Mutating a minibinder against GreA

The target is GreA from Katanobacteria, a transcription elongation factor; the sequence used may cover just one domain.

Target sequence: MYIKDKNEKVMLTKEGLEELKRELQELIDVKRPEVVTKISVARDMGDLSENAAYVSARDQQAFIEGRISELEDIIKKAVVSTGVSSGGIVSVGSKIRVHVDGGEEEYIVVGAPEADPKEGKISHESPLGNALVGKKVGDKVEIEAPMGKLVYTILSVS

The site lies mainly in the target's C-terminal half, where strands, loops and short helices present both hydrophobic and charged side chains. The binder is a 65-residue helical miniprotein.

Starting binder: DEEEERARRAVEEIYDAYDRLSSDELYELVERLSPELSSRRSRRELWRVVLIMPLPPSPAERRRR

The two are predicted to dock like this:
């Protein structure tokens, strides 16, 4: 019998956790009942047109139930980070400014479920995020990418 | 300019496909789109998606799921 490390925590920002909780509540209170009704109505109608609506509603139900299950698991494992640390050390929740390739970029280090490249939210589990956690202003982080080596210098942590 | 627009479209294609791809497939997609961009800045913007997202699971682990 194997004893596995059960401490699979999911690091999240406070705001990220609250967002996931709101999504879960909406799925349970609104989306799940809606799709159950759609299935019931489609089943009651019969024939070819109803068959397509029924299949569509069942696919939607599977998505909703899957997302609910995923969110429940994430929330159960969640550990909230405030992002503020003594000494300006990068952690989950930190906003950082870096220099790379002659320019400046700004990122927020977040939990993996919160990652959003378009908004500059980088996962602490990503290649870049993992290398940045634990670093401070003035530190350099080297990343090997297919286009070449990238060197990130930390300019500020807040 | 046309380079920035090509880069923007390439990044959007990656975002639209990300959840359906293995790590190898994502890497191949980025490698396919990268040569169409001539500047280092544009290519870095394309590869940034790979660098800041969680590492995808291995192909074997994906098949089990």
């Amino acid at each position: 019998m194997y004893i596995k490390d059960k401490n699979e925590k999911v690091m999240l920002t406070k705001e990220g956790l609250e967002e996931l909780k709101r999504e879960l509540q909406e799925l349970i209170d609104v989306k799940r009942p809606e799709v159950v009704t759609k299935i019931s109505v489609a089943r009651d109608m019969g024939d070819l047109s109803e068959n397509a609506a029924y299949v569509s509603a069942r696919d939607q139900q599977a998505f909703i139930e899957g997302r609910i299950s995923e969110l429940e698991d994430i929330i159960k494992k969640a550990v909230v980070s405030t992002g503020v640390s003594s000494g300006g050390i990068v952690s989950v929740g930190s906003k950082i400014r870096v220099h790379v390739d002659g320019g400046e970029e700004e990122y927020i280090v977040v939990g993996a479920p919160e990652a959003d490249p378009k908004e500059g939210k980088i996962s602490h589990e990503s290649p870049l995020g993992n290398a940045l956690v634990g670093k401070k202003v003035g530190d350099k982080v080297e990343i090997e990418a297919p286009m070449g080596k990238l060197v990130y210098t930390i300019l500020s942590v807040s | 300019d046309e380079e920035e627009e090509r880069a923007r479209r390439a990044v959007e294609e990656i975002y639209d496909a990300y959840d359906r791809l293995s790590s190898d497939e994502l890497y191949e997609l980025v490698e396919r789109l990268s040569p169409e961009l001539s500047s280092r800045r544009s290519r870095r913007e394309l590869w940034r998606v790979v660098l800041i997202m969680p590492l995808p699971p291995s192909p074997a682990e994906r098949r089990r799921r």

All structures here are computed, and each mutation's effect is inferred from those models rather than measured. Every variant is built on and compared with the template, the best design so far. The first template is the starting binder, which has no reliably modelled position on GreA.

1. Determine whether the R40A, I52Y, L55A variant retains, exceeds or falls short of the template's predicted binding. Result: It falls short. The mutations shorten side chains in helix 3 and the following loop and put a large ring at position 52. Neither design docks reliably, so contacts cannot explain the loss. The template stays.

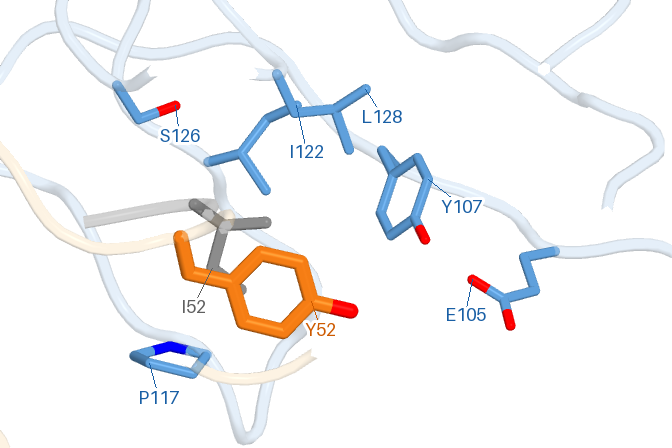
I52Y near target Tyr107, Pro117 and Ile122, with the old side chain gray, the new one orange and target residues blue. These views use one predicted model apiece and draw its polar contacts as dashes; some don't hold up in repeat predictions, and the text doesn't count them.

2. Relative to the template, would R40A, R48F and V50Q be expected to raise or lower binding? Result: Lower it, most likely. Helix 3 gives up positive charge at positions 40 and 48 and turns polar at 50. Again there is no dependable complex to interpret, and the mutations are dropped.

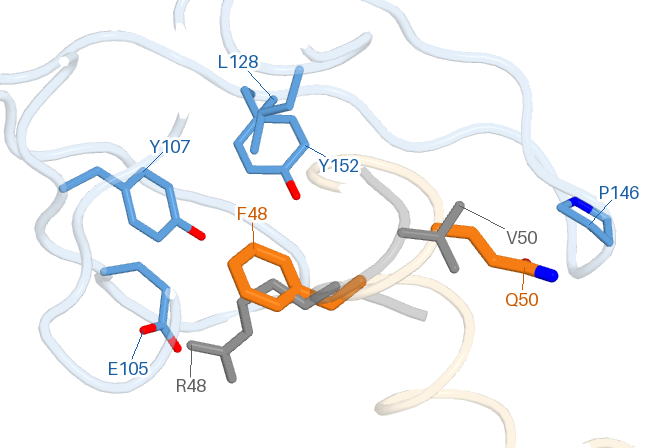
R48F and V50Q with target Glu105, Tyr107, Pro146 and Tyr152.

3. Would Y15L with L51F be a step backward? Result: No, in the prediction it is more like standing still. Contacts do emerge: Leu15 in helix 1 rests on target Pro117, while Phe51 in helix 3 lies against target Ile143, Ala145 and Leu150 and hydrogen-bonds through its backbone to Ser126 and Leu128. Despite this plausible hydrophobic fit, the template is unchanged.

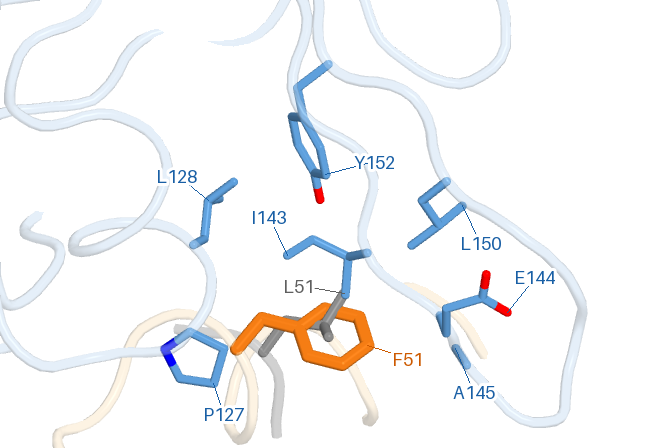
L51F among target Leu128, Ile143, Ala145 and Leu150.

4. How is predicted binding affected by M53F? Result: It isn't, really. Phe53, in the loop after helix 3, meets target Pro117, whereas Met53 had no trustworthy placement. Aromatic rings often sit well on proline, but this one brings no clear gain and is not kept.

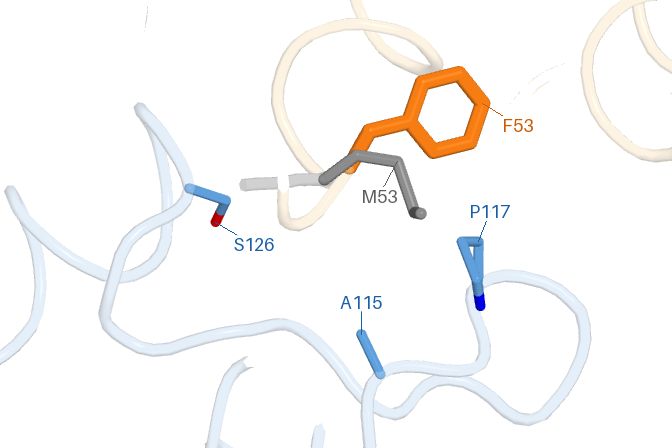
M53F with target Ala115, Pro117 and Ser126.

5. Could Y18W with P54D boost affinity? Result: Yes, the model indicates a boost, and this variant becomes the template. The binder now has a defined position, with Trp18 in helix 1 against target Pro117. Loop residue Asp54 sits near target Glu125, an unfavorable pairing of like charges. The broad tryptophan ring is the easier explanation, though neither mutation is tested alone.

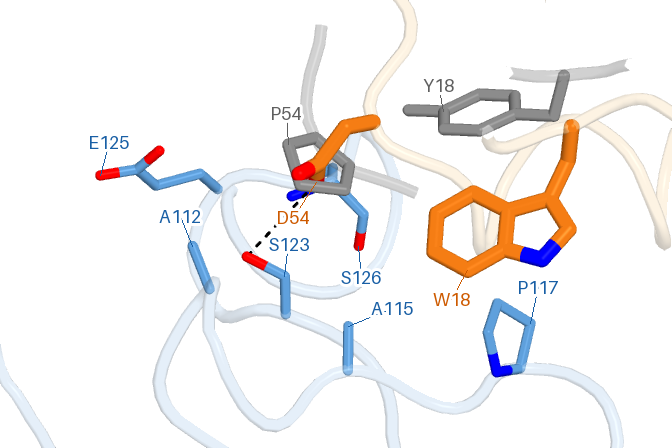
P54D and Y18W with target Pro117, Ser123 and Glu125.

6. Determine whether the Y15F, R43M, E61Q variant retains, exceeds or falls short of the template's predicted binding. Result: It falls short and is discarded. In the template, Tyr15 lies against target Pro117 and Lys118, Arg43 in helix 3 grazes target Met147, and Glu61 in helix 4 grazes target Glu144 and Ala145. Without the hydroxyl and these charges, docking becomes uncertain; the responsible mutation is unknown.

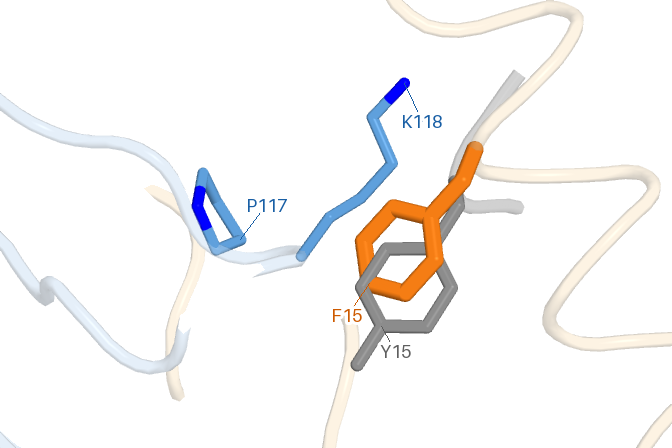
Y15F beside target Pro117 and Lys118.

7. Relative to the template, would R48D and R65D be expected to raise or lower binding? Result: Lower it, most likely. Arg48 in helix 3 forms salt bridges with target Asp101 and Glu105 and leans on target Val100 and Leu150; terminal Arg65 has no consistent partner. The variant cannot be placed reliably, plausibly because Asp48 would face an acidic patch. The template stays.

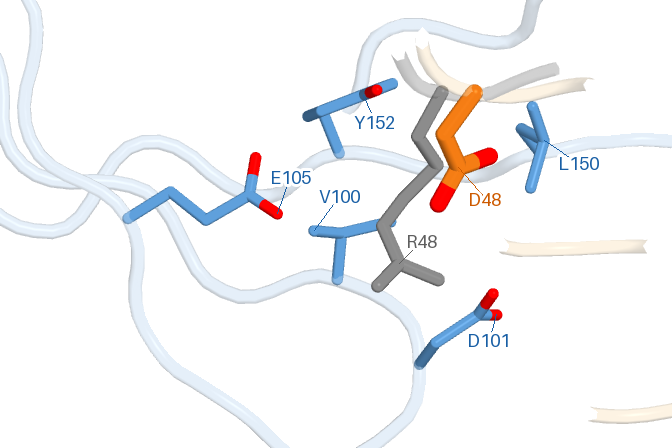
R48D laid onto the earlier design's pose, with target Asp101, Glu105 and Leu150.

8. Would R48N be a step backward? Result: Yes, predicted binding worsens, and Arg48 is kept. The defined binding position disappears with this mutation alone. Asparagine is short and neutral, so the target's acidic patch and neighboring hydrophobic residues appear to need arginine's charge, its reach, or both.

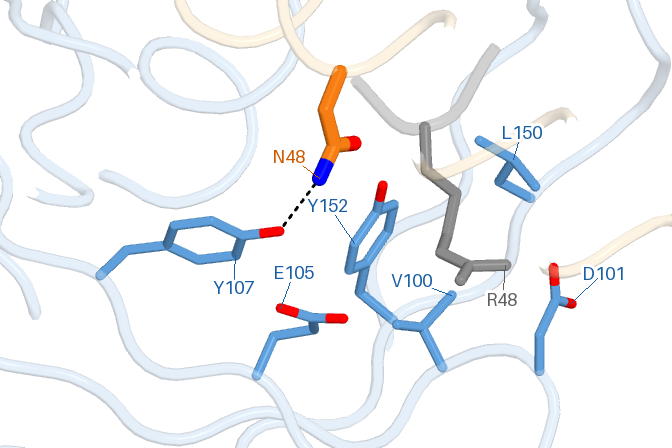
R48N with target Val100, Asp101, Glu105 and Leu150.

9. How is predicted binding affected by L51Y, M53Y and D54N? Result: Very negatively. In the template, Leu51 nestles against target Pro127, Ile143 and Leu150, its backbone bonded to that of target Leu128, and Met53 touches target Pro117. Although Asn54 removes the like charge near target Glu125, no reliable complex remains. A polar-tipped ring may suit position 51 poorly, but the blame cannot be separated. None is retained.

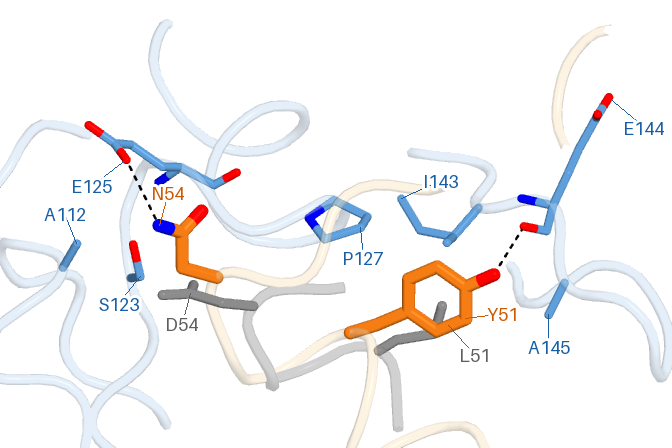
L51Y and D54N with target Glu125, Pro127 and Ile143.

10. Could P56S boost affinity? Result: Yes, a boost is predicted, and Ser56 joins the template. Neither proline nor serine at this loop position touches the target consistently, so contacts do not explain the gain. Freeing the backbone from proline's ring may let the loop settle better.

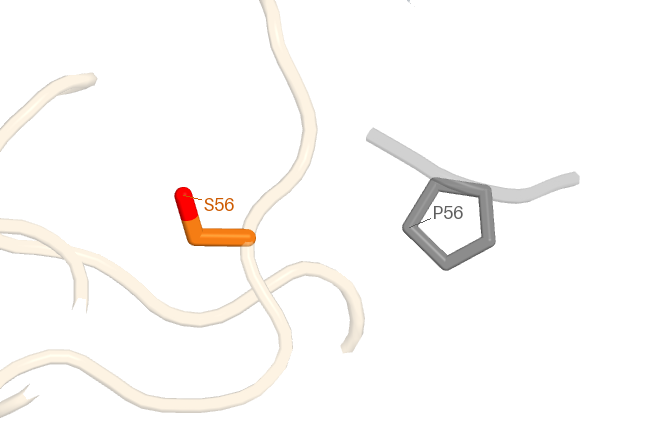
P56S with the old binder laid onto the new pose and no target residue close enough to draw.

11. Determine whether the L51R, R63Y variant retains, exceeds or falls short of the template's predicted binding. Result: It falls far short and no longer docks convincingly. Arg63 in helix 4 had no regular partner, whereas Leu51 occupied the patch formed by target Pro127, Ile143 and Leu150. Forcing a charge into that hydrophobic setting is the likelier cause. The template stays.

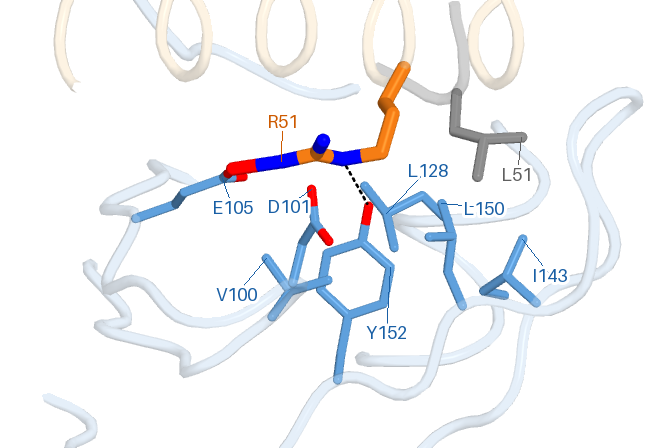
L51R with target Leu128, Ile143, Leu150 and Tyr152.

12. Relative to the template, would R48K, I52V and R65Q be expected to raise or lower binding? Result: Lower it, most likely. Lys48 keeps the salt bridge to target Glu105 but loses Asp101. Val52 still meets target Tyr107, Ile122 and Leu128 but no longer Pro117, and Gln65 gives up faint contacts. Binder Glu45 also ends up near the target's acidic pair. These conservative changes seem to thin the interface, and all are dropped.

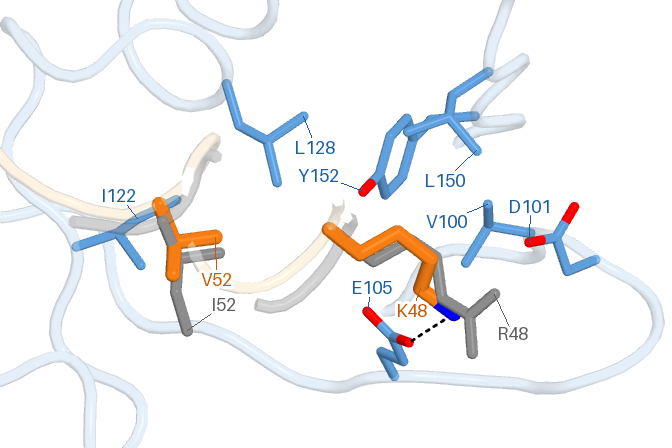
R48K and I52V with target Asp101, Glu105, Ile122 and Leu128.

13. Would S34L with I52L be a step backward? Result: No, a predicted step forward, giving a new template. Leu52 touches the same target residues as Ile52: Tyr107, Pro117, Ile122 and Leu128. Position 34 in helix 2 remains without a steady partner, while binder Asp54 now rests against target Glu125. The contacts explain little; leucine's preference for helices may help at either position.

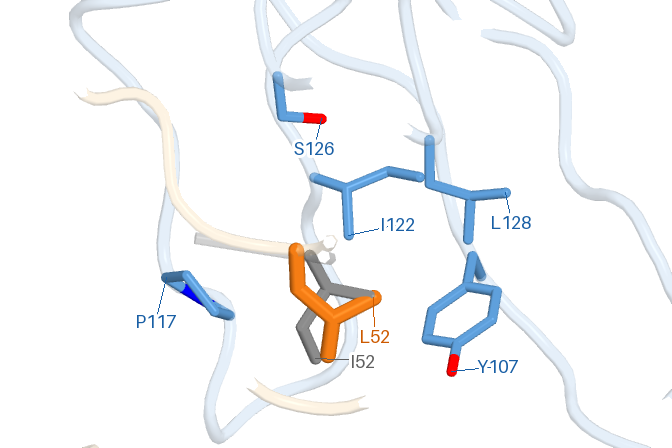
I52L among target Tyr107, Pro117, Ile122 and Leu128.

14. How is predicted binding affected by D16E, E31Y and P57E? Result: Positively, and all are carried forward. Positions 16 and 31, in helices 1 and 2, stay clear of the target, and loop residue Glu57 only brushes target Ala112. Elsewhere, binder Leu34 gains contact with target Met147, and binder Arg40 and Arg44 hydrogen-bond to that residue's backbone, although Leu52 leaves target Pro117. The benefit is probably indirect, through how the binder sits.

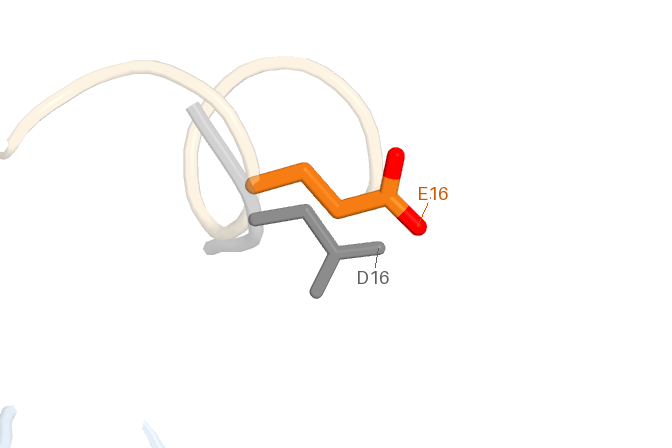
D16E, with no target residue close enough to draw.

15. Could Y15W, R43Q and R64F boost affinity? Result: No, they are predicted to reduce it. Trp15 keeps the contacts with target Pro117 and Lys118 and adds a hydrogen bond to the latter. Gln43 and Phe64 settle against target Met147 and Phe63, respectively. However, binder Arg44 loses its hydrogen bonds to the backbone of target Met147 and Lys149, and Met53 leaves target Pro117. These losses may outweigh the gains. The template stays.

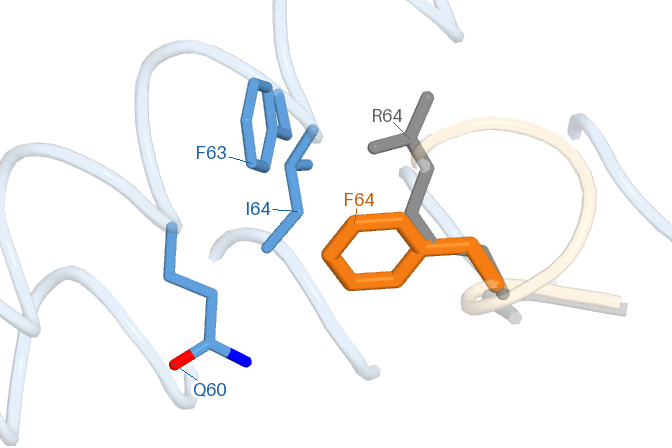
R64F with target Gln60, Phe63 and Ile64, the old binder laid onto the new pose.

16. Determine whether the S38R, E61A variant retains, exceeds or falls short of the template's predicted binding. Result: It falls short and is set aside. Loop position 38 has no consistent partner before or after, and Ala61 skims target Glu70 as Glu61 did. Binder Arg43 moves onto target Met147, but Arg44 loses its hydrogen bond to that residue's backbone, and Ser56 loses one to target Glu125. The cost again appears indirect.

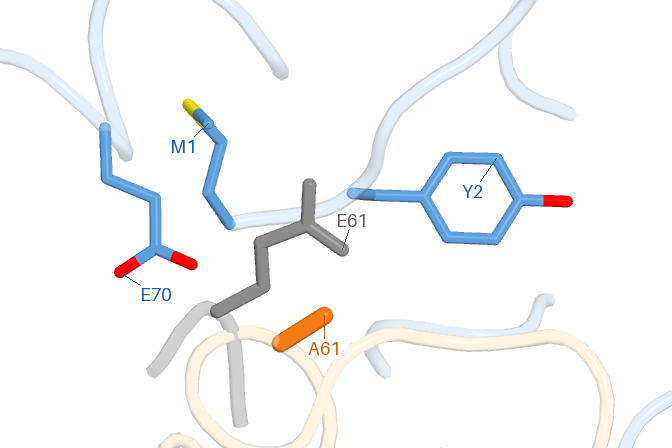
E61A with target Met1, Tyr2 and Glu70.

17. Relative to the template, would R48E, E57A and E61N be expected to raise or lower binding? Result: Lower it sharply, most likely. Glu48 hydrogen-bonds to target Tyr152 but trades arginine's salt bridges for repulsion near target Glu105. Positions 57 and 61 lose only glancing contacts. The binder shifts: its Arg40 takes over target Asp101, while Trp18 leaves target Pro117 and both Leu34 and Arg44 lose contacts with target Met147. Charge reversal is the probable culprit, and the template stays.

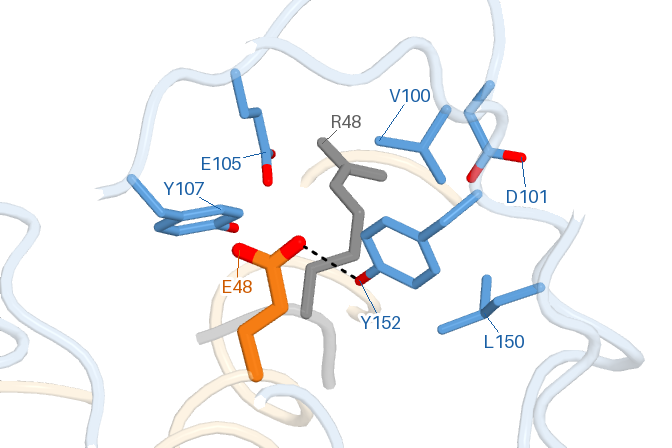
R48E with target Asp101, Glu105 and Tyr152.

18. Would L51W, L52Y and R64Y be a step backward? Result: Yes, predicted binding worsens greatly. Trp51 still meets target Pro127 and Ile143 but loses the backbone pairing with target Leu128. Tyr52 spreads beyond target Tyr107 and Ile122 onto the Pro117 loop, and Tyr64 loses a faint touch on target Glu70. The binder shifts, pulling Tyr15 from target Lys118 and Leu34 from target Met147. The larger rings probably displace helix 3, and the variant is dropped.

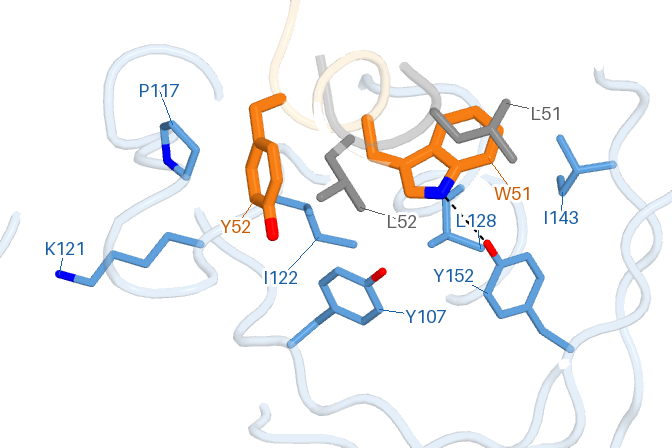
L51W and L52Y with target Tyr107, Ile122, Leu128 and Ile143.

The best design is variant 14, carrying D16E, Y18W, E31Y, S34L, I52L, P54D, P56S and P57E. It is predicted to bind far better than the starting binder, with a confidently modelled interface.

Final binder: DEEEERARRAVEEIYEAWDRLSSDELYELVYRLLPELSSRRSRRELWRVVLLMDLSESPAERRRR

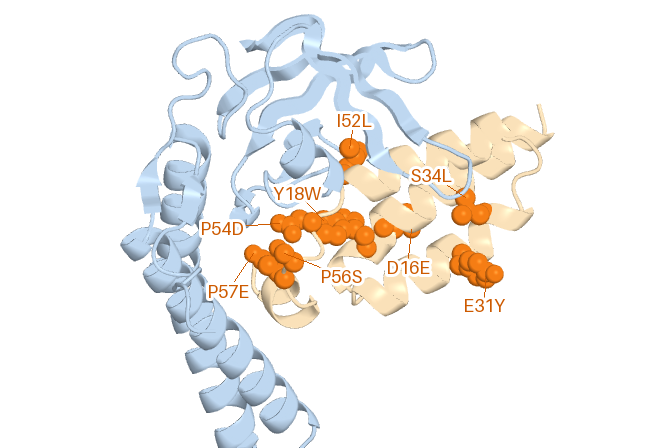
The final complex, with the target pale blue, the binder pale orange and side chains that differ from the start as orange spheres.

The predictions favor an interface carried by binder helix 3. Position 48 calls for arginine, which spans target Val100 and Leu150 and pairs with Asp101 and Glu105. Positions 51 and 52 favor medium-sized hydrophobic side chains: Leu51 against target Pro127, Ile143 and Tyr152, with its backbone bonded to Leu128, and Leu52 against target Tyr107 and Ile122.

Around this core, the best model places binder Tyr15, Trp18 and Met53 on target Pro117, and binder Leu34 and Trp47 on target Met147. Binder Arg40 and Arg44 supply hydrogen bonds to the backbone of that methionine's loop, and Arg44 also pairs with target Asp101. Serine is favored over proline at binder position 56, where it ultimately hydrogen-bonds to target Glu125.

The predictions argue against short or acidic side chains at 48, arginine, tyrosine or tryptophan at 51, tyrosine at 52, and changes that loosen Arg44's hold on the target backbone. Most of these warnings come from combined mutations; only R48N is shown to lower predicted binding by itself.